A nanobody against the Dhillonvirus DNA polymerase III beta subunit

The starting design is a 126-residue nanobody that rests on the Dhillonvirus DNA polymerase III beta subunit through all three CDR loops and part of its framework. Every structure and effect described here is a computational prediction, judged at the interface, with nothing measured.

Target sequence: MAPNYRLHNHEEIKMIKVNYADLKAATICAATNDVRYFLNGVFFDEKGYIVATDGHRLFCGSAVVPEGESKIVSIKGRLPTKFEYCNIDGTSAAFFDSKDVLIATIPIEIVDGRFPDWRRVTSFVSNKVEAIGFKGAYLSDACKIAKLFDHKFEGLKLEFQGVDKATRVLFKGGAFLVIMPMRL

Starting nanobody: QVQLVESGGGLVQPGGSLRLSCAASGFTFEEIELSHLGWFRQAPGQGLEAVAIIYSGDGSTYYADSVKGRFTISRDNSKNTLYLQMNSLRAEDTAVYYCAAHVDVTNGYALLRDYWGQGTLVTVSS

The predicted pose of the binder on its target:
């Protein structure tokens, strides 16, 4: 007779797993101290994404997210300078090296809010532009993010939609950033 | 042109009640791009904080811990008006209260567009 149940409370601890590059990139793009409190963290989407935005640029990368467990996570401390991956439960973020040795544990908060419809704001229709303005810091951050995904980083691929529409930056492995233009 | 106009602020004694209203024009609360509507406040010497939010999709609500059980957010889509019922007021509730609408957009110079009213002052004092 096959068992009809599982040990839900322990063996099904709903645990998010995210790699260094994806979490670091999301942290760069997350809002901090925004009155729109639901932006002050990183969003784990149950379809396997990590997403963060400050309302002017948005990062989307990959994460292991249990089905039905989308949530906004605020990590209450500075990330370790280097780690391989992070496991997130309901109370803490645990950071591990490539040999699965625990480096640090940082408390988290589950933000009680609803993250923006990031799929709507990242829809993309390619179009040519003659000139487009950006806040320089956003381009600088795009370079920092690119280096997280490619140690041989030499340049950015920018995809345009128009002078008043988001520009998409694709990174190695399928992560991307959208950056809103600036009127100059 | 989008406008949000707050009303209903004033001087009230501790333990009293006020009802704030926010009349919206230039958009309707039923537009698909509307993410949520909310009340925010700024007390003297403090930063701006979220007080109460109602999400346009399913109508669920958020309340700051400091106001739970005392404040109720609601809306009337037919009047395009957002409300904040404030009961059991305390001196710590003294602030300028702002109505805001947050919209998910795909163009312009921001991924998320927000609209703010000019604010209404609530003073809770003897």
């Amino acid at each position: 007779m096959a068992p009809n149940y599982r040990l839900h409370n322990h063996e099904e601890i709903k645990m998010i797993k995210v790699n260094y590059a994806d979490l670091k990139a999301a942290t760069i793009c997350a809002a901090t101290n925004d009155v729109r409190y639901f932006l002050n963290g990183v969003f784990f989407d149950e379809k396997g994404y990590i997403v963060a935005t400050d309302g002017h640029r948005l990062f989307c990368g990959s994460a292991v997210v249990p089905e039905g467990e989308s949530k906004i996570v605020s990590i209450k401390g500075r990330l370790p300078t280097k780690f391989e991956y992070c496991n997130i439960d309901g109370t803490s973020a645990a950071f591990f090296d490539s040999k699965d040795v625990l480096i640090a544990t940082i408390p988290i908060e589950i933000v009680d809010g609803r993250f923006p419809d990031w799929r709507r704001v990242t829809s993309f229709v390619s179009n040519k532009v003659e000139a487009i303005g950006f806040k320089g810091a956003y381009l600088s951050d795009a370079c920092k993010i690119a280096k997280l995904f490619d140690h041989k980083f030499e340049g950015l691929k920018l995809e345009f939609q128009g002078v008043d529409k988001a520009t998409r930056v694709l990174f190695k492995g399928g992560a991307f950033l959208v950056i809103m233009p600036m009127r100059l | 042109q989008v406008q949000l106009v707050e009303s209903g602020g004033g001087l009230v004694q501790p333990g009293g009640s006020l009802r704030l209203s926010c009349a919206a024009s230039g958009f309707t609360f039923e537009e698909i791009e509307l993410s949520h509507l909310g009340w925010f406040r700024q007390a003297p010497g403090q930063g701006l904080e979220a007080v109460a939010i109602i999400y346009s999709g399913d109508g669920s609500t958020y309340y700051a811990d400091s106001v739970k059980g005392r404040f109720t957010i609601s809306r009337d889509n037919s009047k395009n008006t957002l409300y904040l019922q404030m009961n059991s007021l305390r001196a710590e509730d003294t602030a300028v209260y702002y109505c805001a609408a947050h919209v998910d957009v795909t163009n312009g110079y921001a991924l998320l567009r927000d609209y703010w009213g000019q604010g209404t002052l609530v003073t809770v004092s003897s």

Numbering is sequential along each chain and follows no antibody scheme. In CDR3, Leu111 lies in a largely nonpolar pocket that includes target Leu58, Val121 and Met180, and both Leu111 and Leu112 form backbone hydrogen bonds with target Gly55. CDR2 gathers around target Arg114, CDR1 touches target Phe38, and the framework covers target Val35 and Tyr37. Each variant is built from and compared with the best design so far, called the reference.

Round 1 combines I32E, H36I and D58Y, and predicted affinity decreases sharply. In the reference, binder His36 rests on target Phe38 and Asp58 forms a salt bridge with target Arg114. Losing that charge pair may matter, but the variant cannot be placed reliably, so its contacts are unknown.

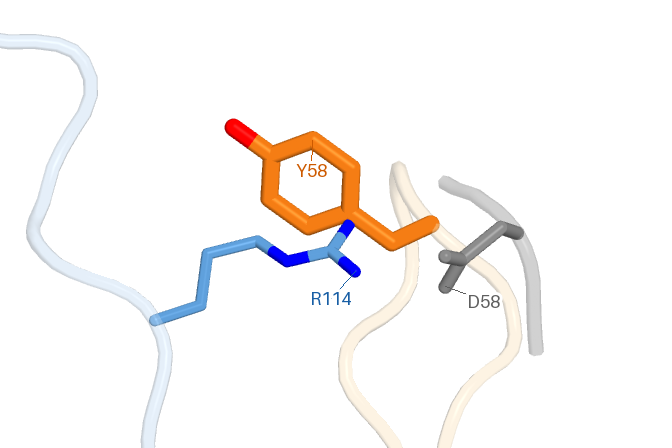
D58Y beside target Arg114, with the old side chain gray, the new one orange and target residues blue. Here and below, any dashes link polar atoms that lie close in one sampled model; only those that persist from model to model count as bonds in the text.

In round 2, Y109V and A110W are predicted to be very harmful. Tyr109 of CDR3 lies against target Asp164 and Pro181 through Arg183, while Ala110 only grazes the target. No dependable pose emerges; valine may cover too little surface, or tryptophan may lack room.

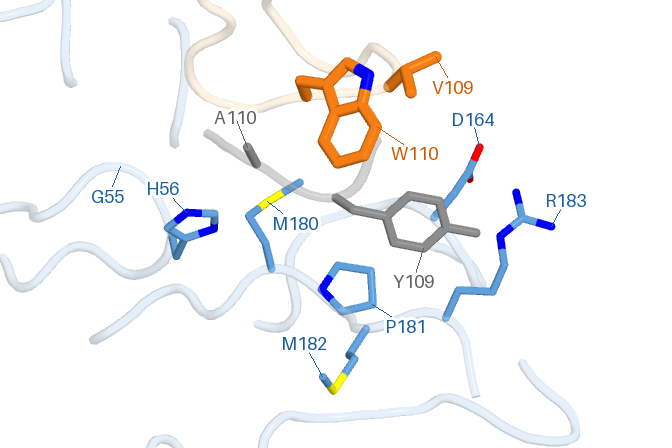
Y109V and A110W near target His56, Asp164 and Met180 through Arg183.

Round 3 introduces E33D, H102F and V105T, and predicted affinity increases greatly. Binder His102 contacts target Arg36, whereas Phe102 also reaches target Phe38, a suitable partner for a nonpolar ring. In CDR1, Asp33 now brushes target Arg120, to which the Ile32 backbone gains a hydrogen bond. Thr105, like the valine, hardly meets target Val121. The credit cannot be divided, and all three mutations enter the reference.

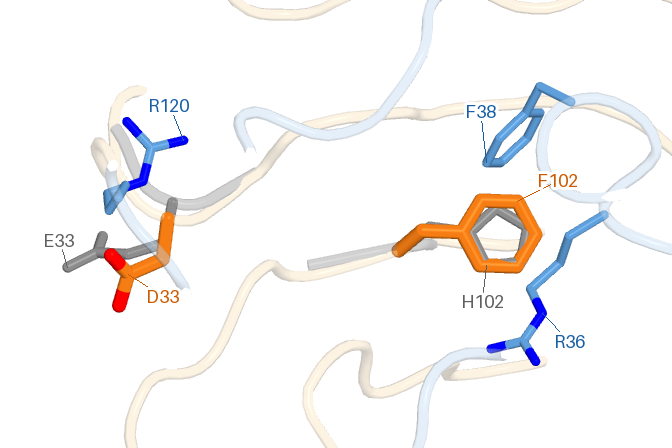
H102F and E33D with target Arg36, Phe38 and Arg120.

Round 4 pairs D58K with L111Y and is predicted to destabilize the complex severely, leaving its geometry uncertain. Lysine would put a positive charge beside target Arg114, and tyrosine may be too large for the leucine's pocket.

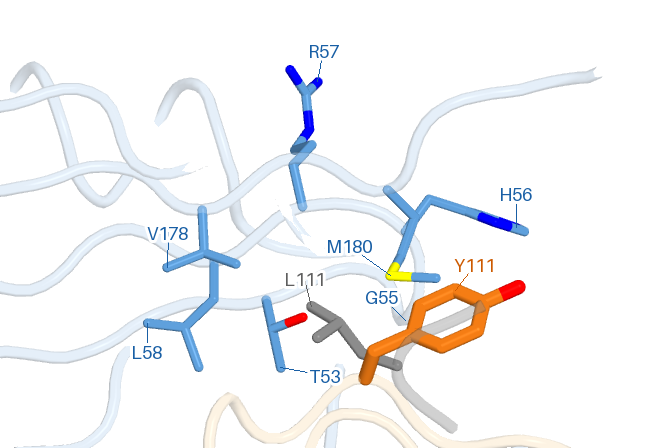
L111Y among target Gly55, Leu58, Val178 and Met180.

With D58Y, F102M and L111A in round 5, predicted affinity decreases steeply. There is no trustworthy pose to inspect, but tyrosine cannot keep the salt bridge to target Arg114, methionine removes the ring on target Arg36, and alanine probably underfills the pocket.

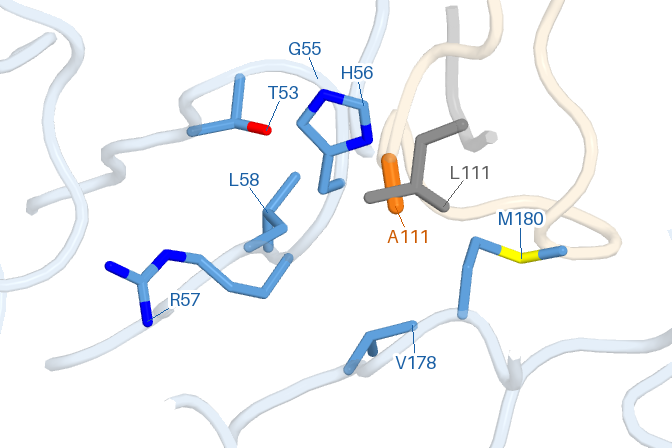
L111A among target His56, Leu58, Val178 and Met180.

Round 6 brings S60E and L112N, which are predicted to stabilize the complex strongly. In CDR2, Glu60 turns serine's hydrogen bond with target Arg114 into a salt bridge, and Tyr62 gains packing on target Gly113 and Arg114. Asn112 trades leucine's contacts with target Leu39, Gly55 and Pro116 for a backbone hydrogen bond to target Arg36, while binder Phe102 leaves target Phe38. The added charge pair plausibly outweighs these losses, though neither mutation is tested alone. Both are carried forward.

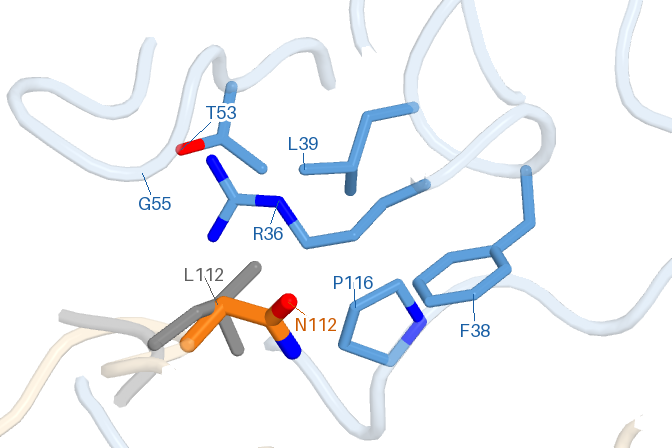
L112N near target Arg36, Leu39, Gly55 and Pro116.

In round 7, Y62S, F102T and G108T are predicted to be very harmful, and the binder finds no convincing placement. Two rings disappear, Tyr62 from target Asp112 through Arg114 and Phe102 from target Arg36. Small polar replacements probably cannot cover those surfaces.

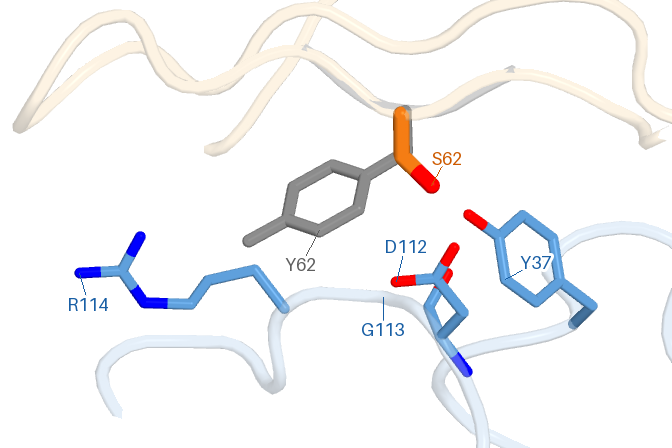
Y62S beside target Tyr37, Asp112, Gly113 and Arg114.

Round 8 tries H36Y, F102L and L111I, and predicted affinity decreases greatly. Binder His36 sits against target Phe38 and Pro116 and hydrogen-bonds to the target's Arg114 backbone, an arrangement tyrosine may not fit. Leu102 lacks a ring, and Ile111 branches differently from leucine. Without a reliable pose, the cause stays open.

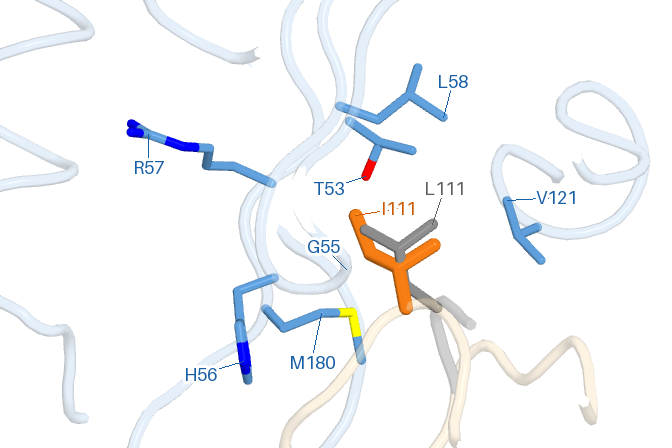
L111I among target His56, Leu58, Val121 and Met180.

Round 9 changes CDR3 with N107W, G108V and Y109S, a set predicted to be harmful. All three positions touch the target only lightly in the current reference. Trp107 now packs against target Val121, Thr122 and Ala166, and Val108 against target His56 and Arg57, while Ser109 stays peripheral. However, binder Leu111 loses target Leu58, suggesting that the added bulk disturbs its seating.

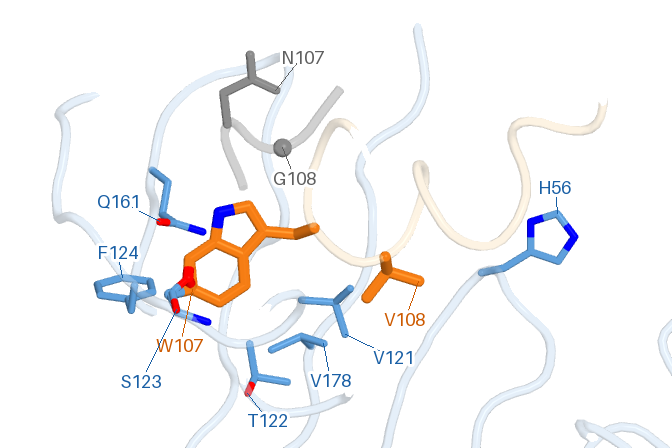
G108V and N107W with target His56, Val121 and Thr122.

D33I and D104S, in round 10, are predicted to destabilize the complex greatly. Binder Asp33 grazes target Arg120, and Asp104 rests on target Val121. Removing two negative charges near that arginine may be costly, but the model is too uncertain to show why.

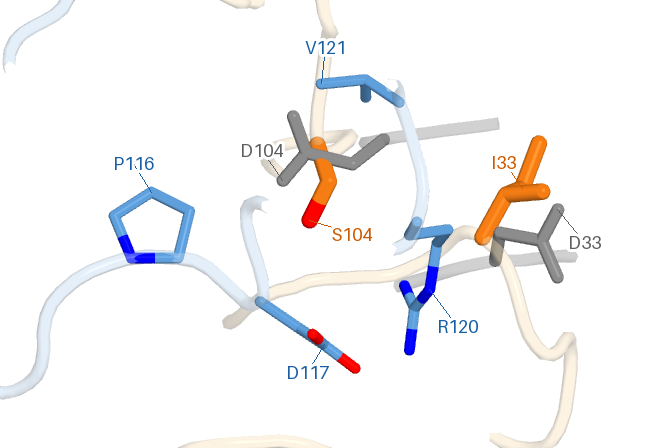
D104S and D33I near target Pro116, Asp117, Arg120 and Val121.

Round 11 makes V103I, D104L and N112L, and predicted affinity increases. Where Asp104 meets only target Val121, Leu104 also covers target Pro116, Asp117 and Arg120, whose carbon-rich portions suit leucine. The restored Leu112 packs against target Phe38 and Leu39 and regains its backbone bond to target Gly55. Ile103, like the valine, makes no lasting contact. Elsewhere, binder Asp33 forms a salt bridge with target Arg120, and Thr106 a backbone bond with target Ala166. This variant becomes the reference.

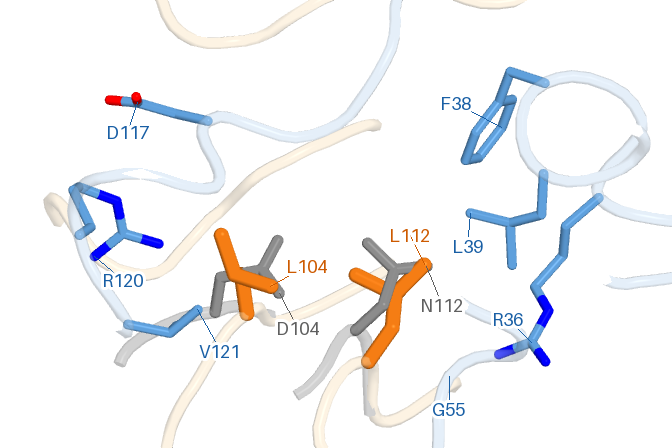
D104L and N112L with target Phe38, Leu39, Gly55, Arg120 and Val121.

In round 12, T105Y, L112M and D114W are predicted to be very harmful. Tyr105 gains packing on target Arg120, and Trp114 on target Arg36 and Phe38. Met112, however, loses leucine's backbone bonds and moves to target Leu58, Val178 and Met180, while binder Tyr62 leaves target Gly113 and Arg114. The new contacts apparently fail to compensate for a rearranged CDR3.

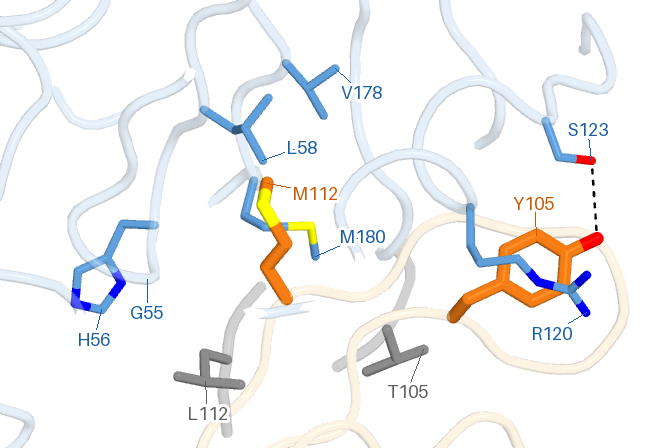
L112M and T105Y near target Leu58, Arg120, Val178 and Met180.

Round 13 applies Y55F, L104D and T106S, and predicted affinity decreases sharply. Phe55 keeps tyrosine's contact with target Arg114. Asp104 hydrogen-bonds to the backbone of target Asp117 but releases target Arg120 and Val121, and Ser106 loses the bond to target Ala166. CDR1 also loses its polar links to target Arg120, so a loosening of this whole patch is a likely explanation.

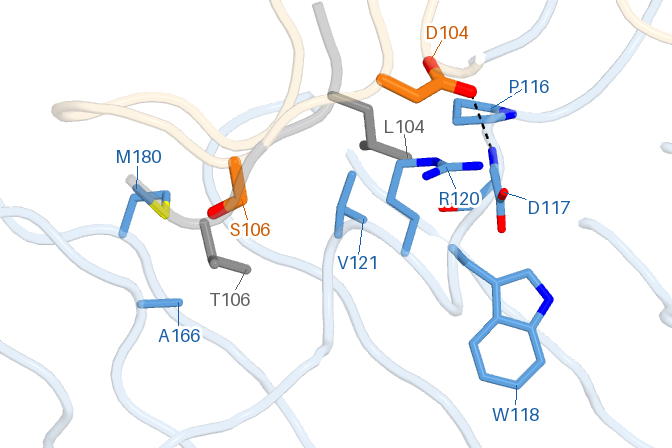
L104D and T106S with target Asp117, Arg120, Val121 and Ala166.

Round 14 combines H36L, Y62L and F102Q, which are predicted to destabilize the complex strongly. Of histidine's partners, Leu36 keeps only target Phe38. Leu62 exchanges target Gly113 and Arg114 for Tyr37, and Gln102 merely skims target Arg36. The salt bridges from binder Asp33 to target Arg120 and from binder Lys68 to target Asp112 also vanish. The rings may support neighboring contacts as well as their own.

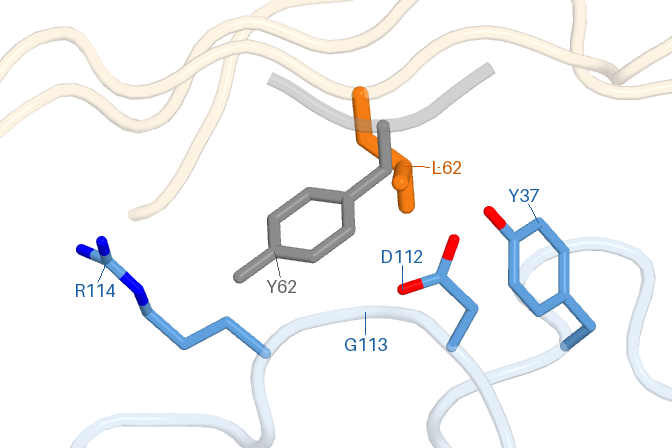
Y62L beside target Tyr37, Asp112, Gly113 and Arg114.

With Y55F, F102P and L111D in round 15, predicted affinity decreases greatly. Phe55 still contacts target Arg114, and Pro102 target Arg36, but Asp111 loses the pocket packing and the bond to target Gly55. The binder shifts, and its Ile32 leaves target Arg120. The cost of burying a charge among nonpolar side chains probably contributes.

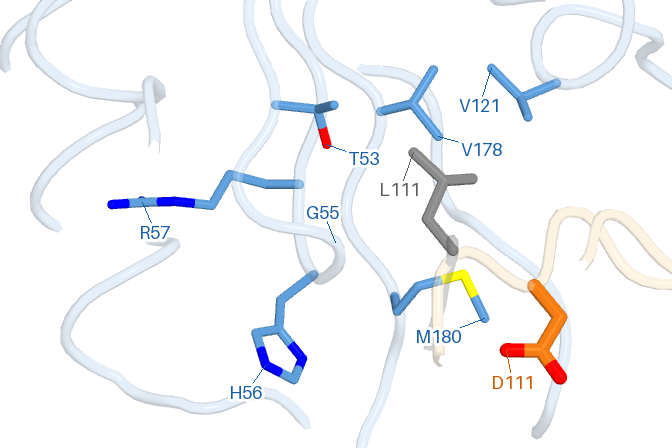
L111D near target Gly55, Val121, Val178 and Met180.

The best design overall is the one from round 11, with a confidently modelled interface and a predicted affinity far above the starting design's. It carries E33D, S60E, H102F, V103I, D104L and V105T.

Final nanobody: QVQLVESGGGLVQPGGSLRLSCAASGFTFEEIDLSHLGWFRQAPGQGLEAVAIIYSGDGETYYADSVKGRFTISRDNSKNTLYLQMNSLRAEDTAVYYCAAFILTTNGYALLRDYWGQGTLVTVSS

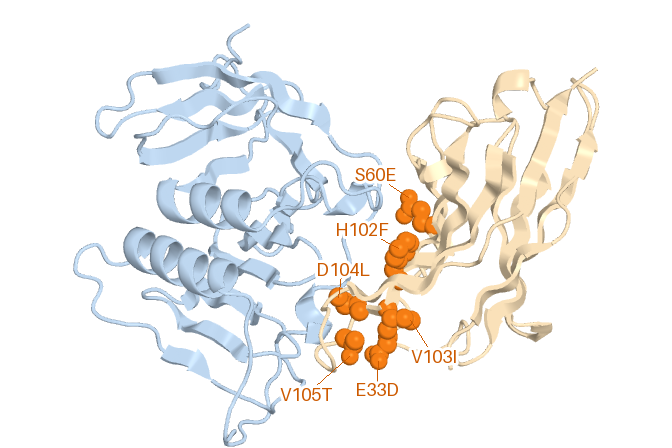
The final complex, with the target pale blue, the binder pale orange and side chains that differ from the start as orange spheres.

Against this target, the predictions favor a CDR3 with well-fitted nonpolar side chains: Leu111 in the pocket of target Leu58, Val121 and Met180, Leu104 across target Pro116 and Val121, and Leu112 on target Phe38 and Leu39, although asparagine at 112 also appears in an improved variant. Backbone bonds to target Gly55, Asp164 and Ala166 hold this loop in the model. Around it, the predictions favor acidic binder residues facing target arginines, Asp58 and Glu60 at Arg114 and Asp33 at Arg120, together with the binder's rings at His36, Tyr62, Phe102 and Tyr109. Because mutations always come in groups, the cautions are inferences: avoid removing those charges or rings, crowding CDR3 with bulky residues, or changing the size, shape or charge of Leu111.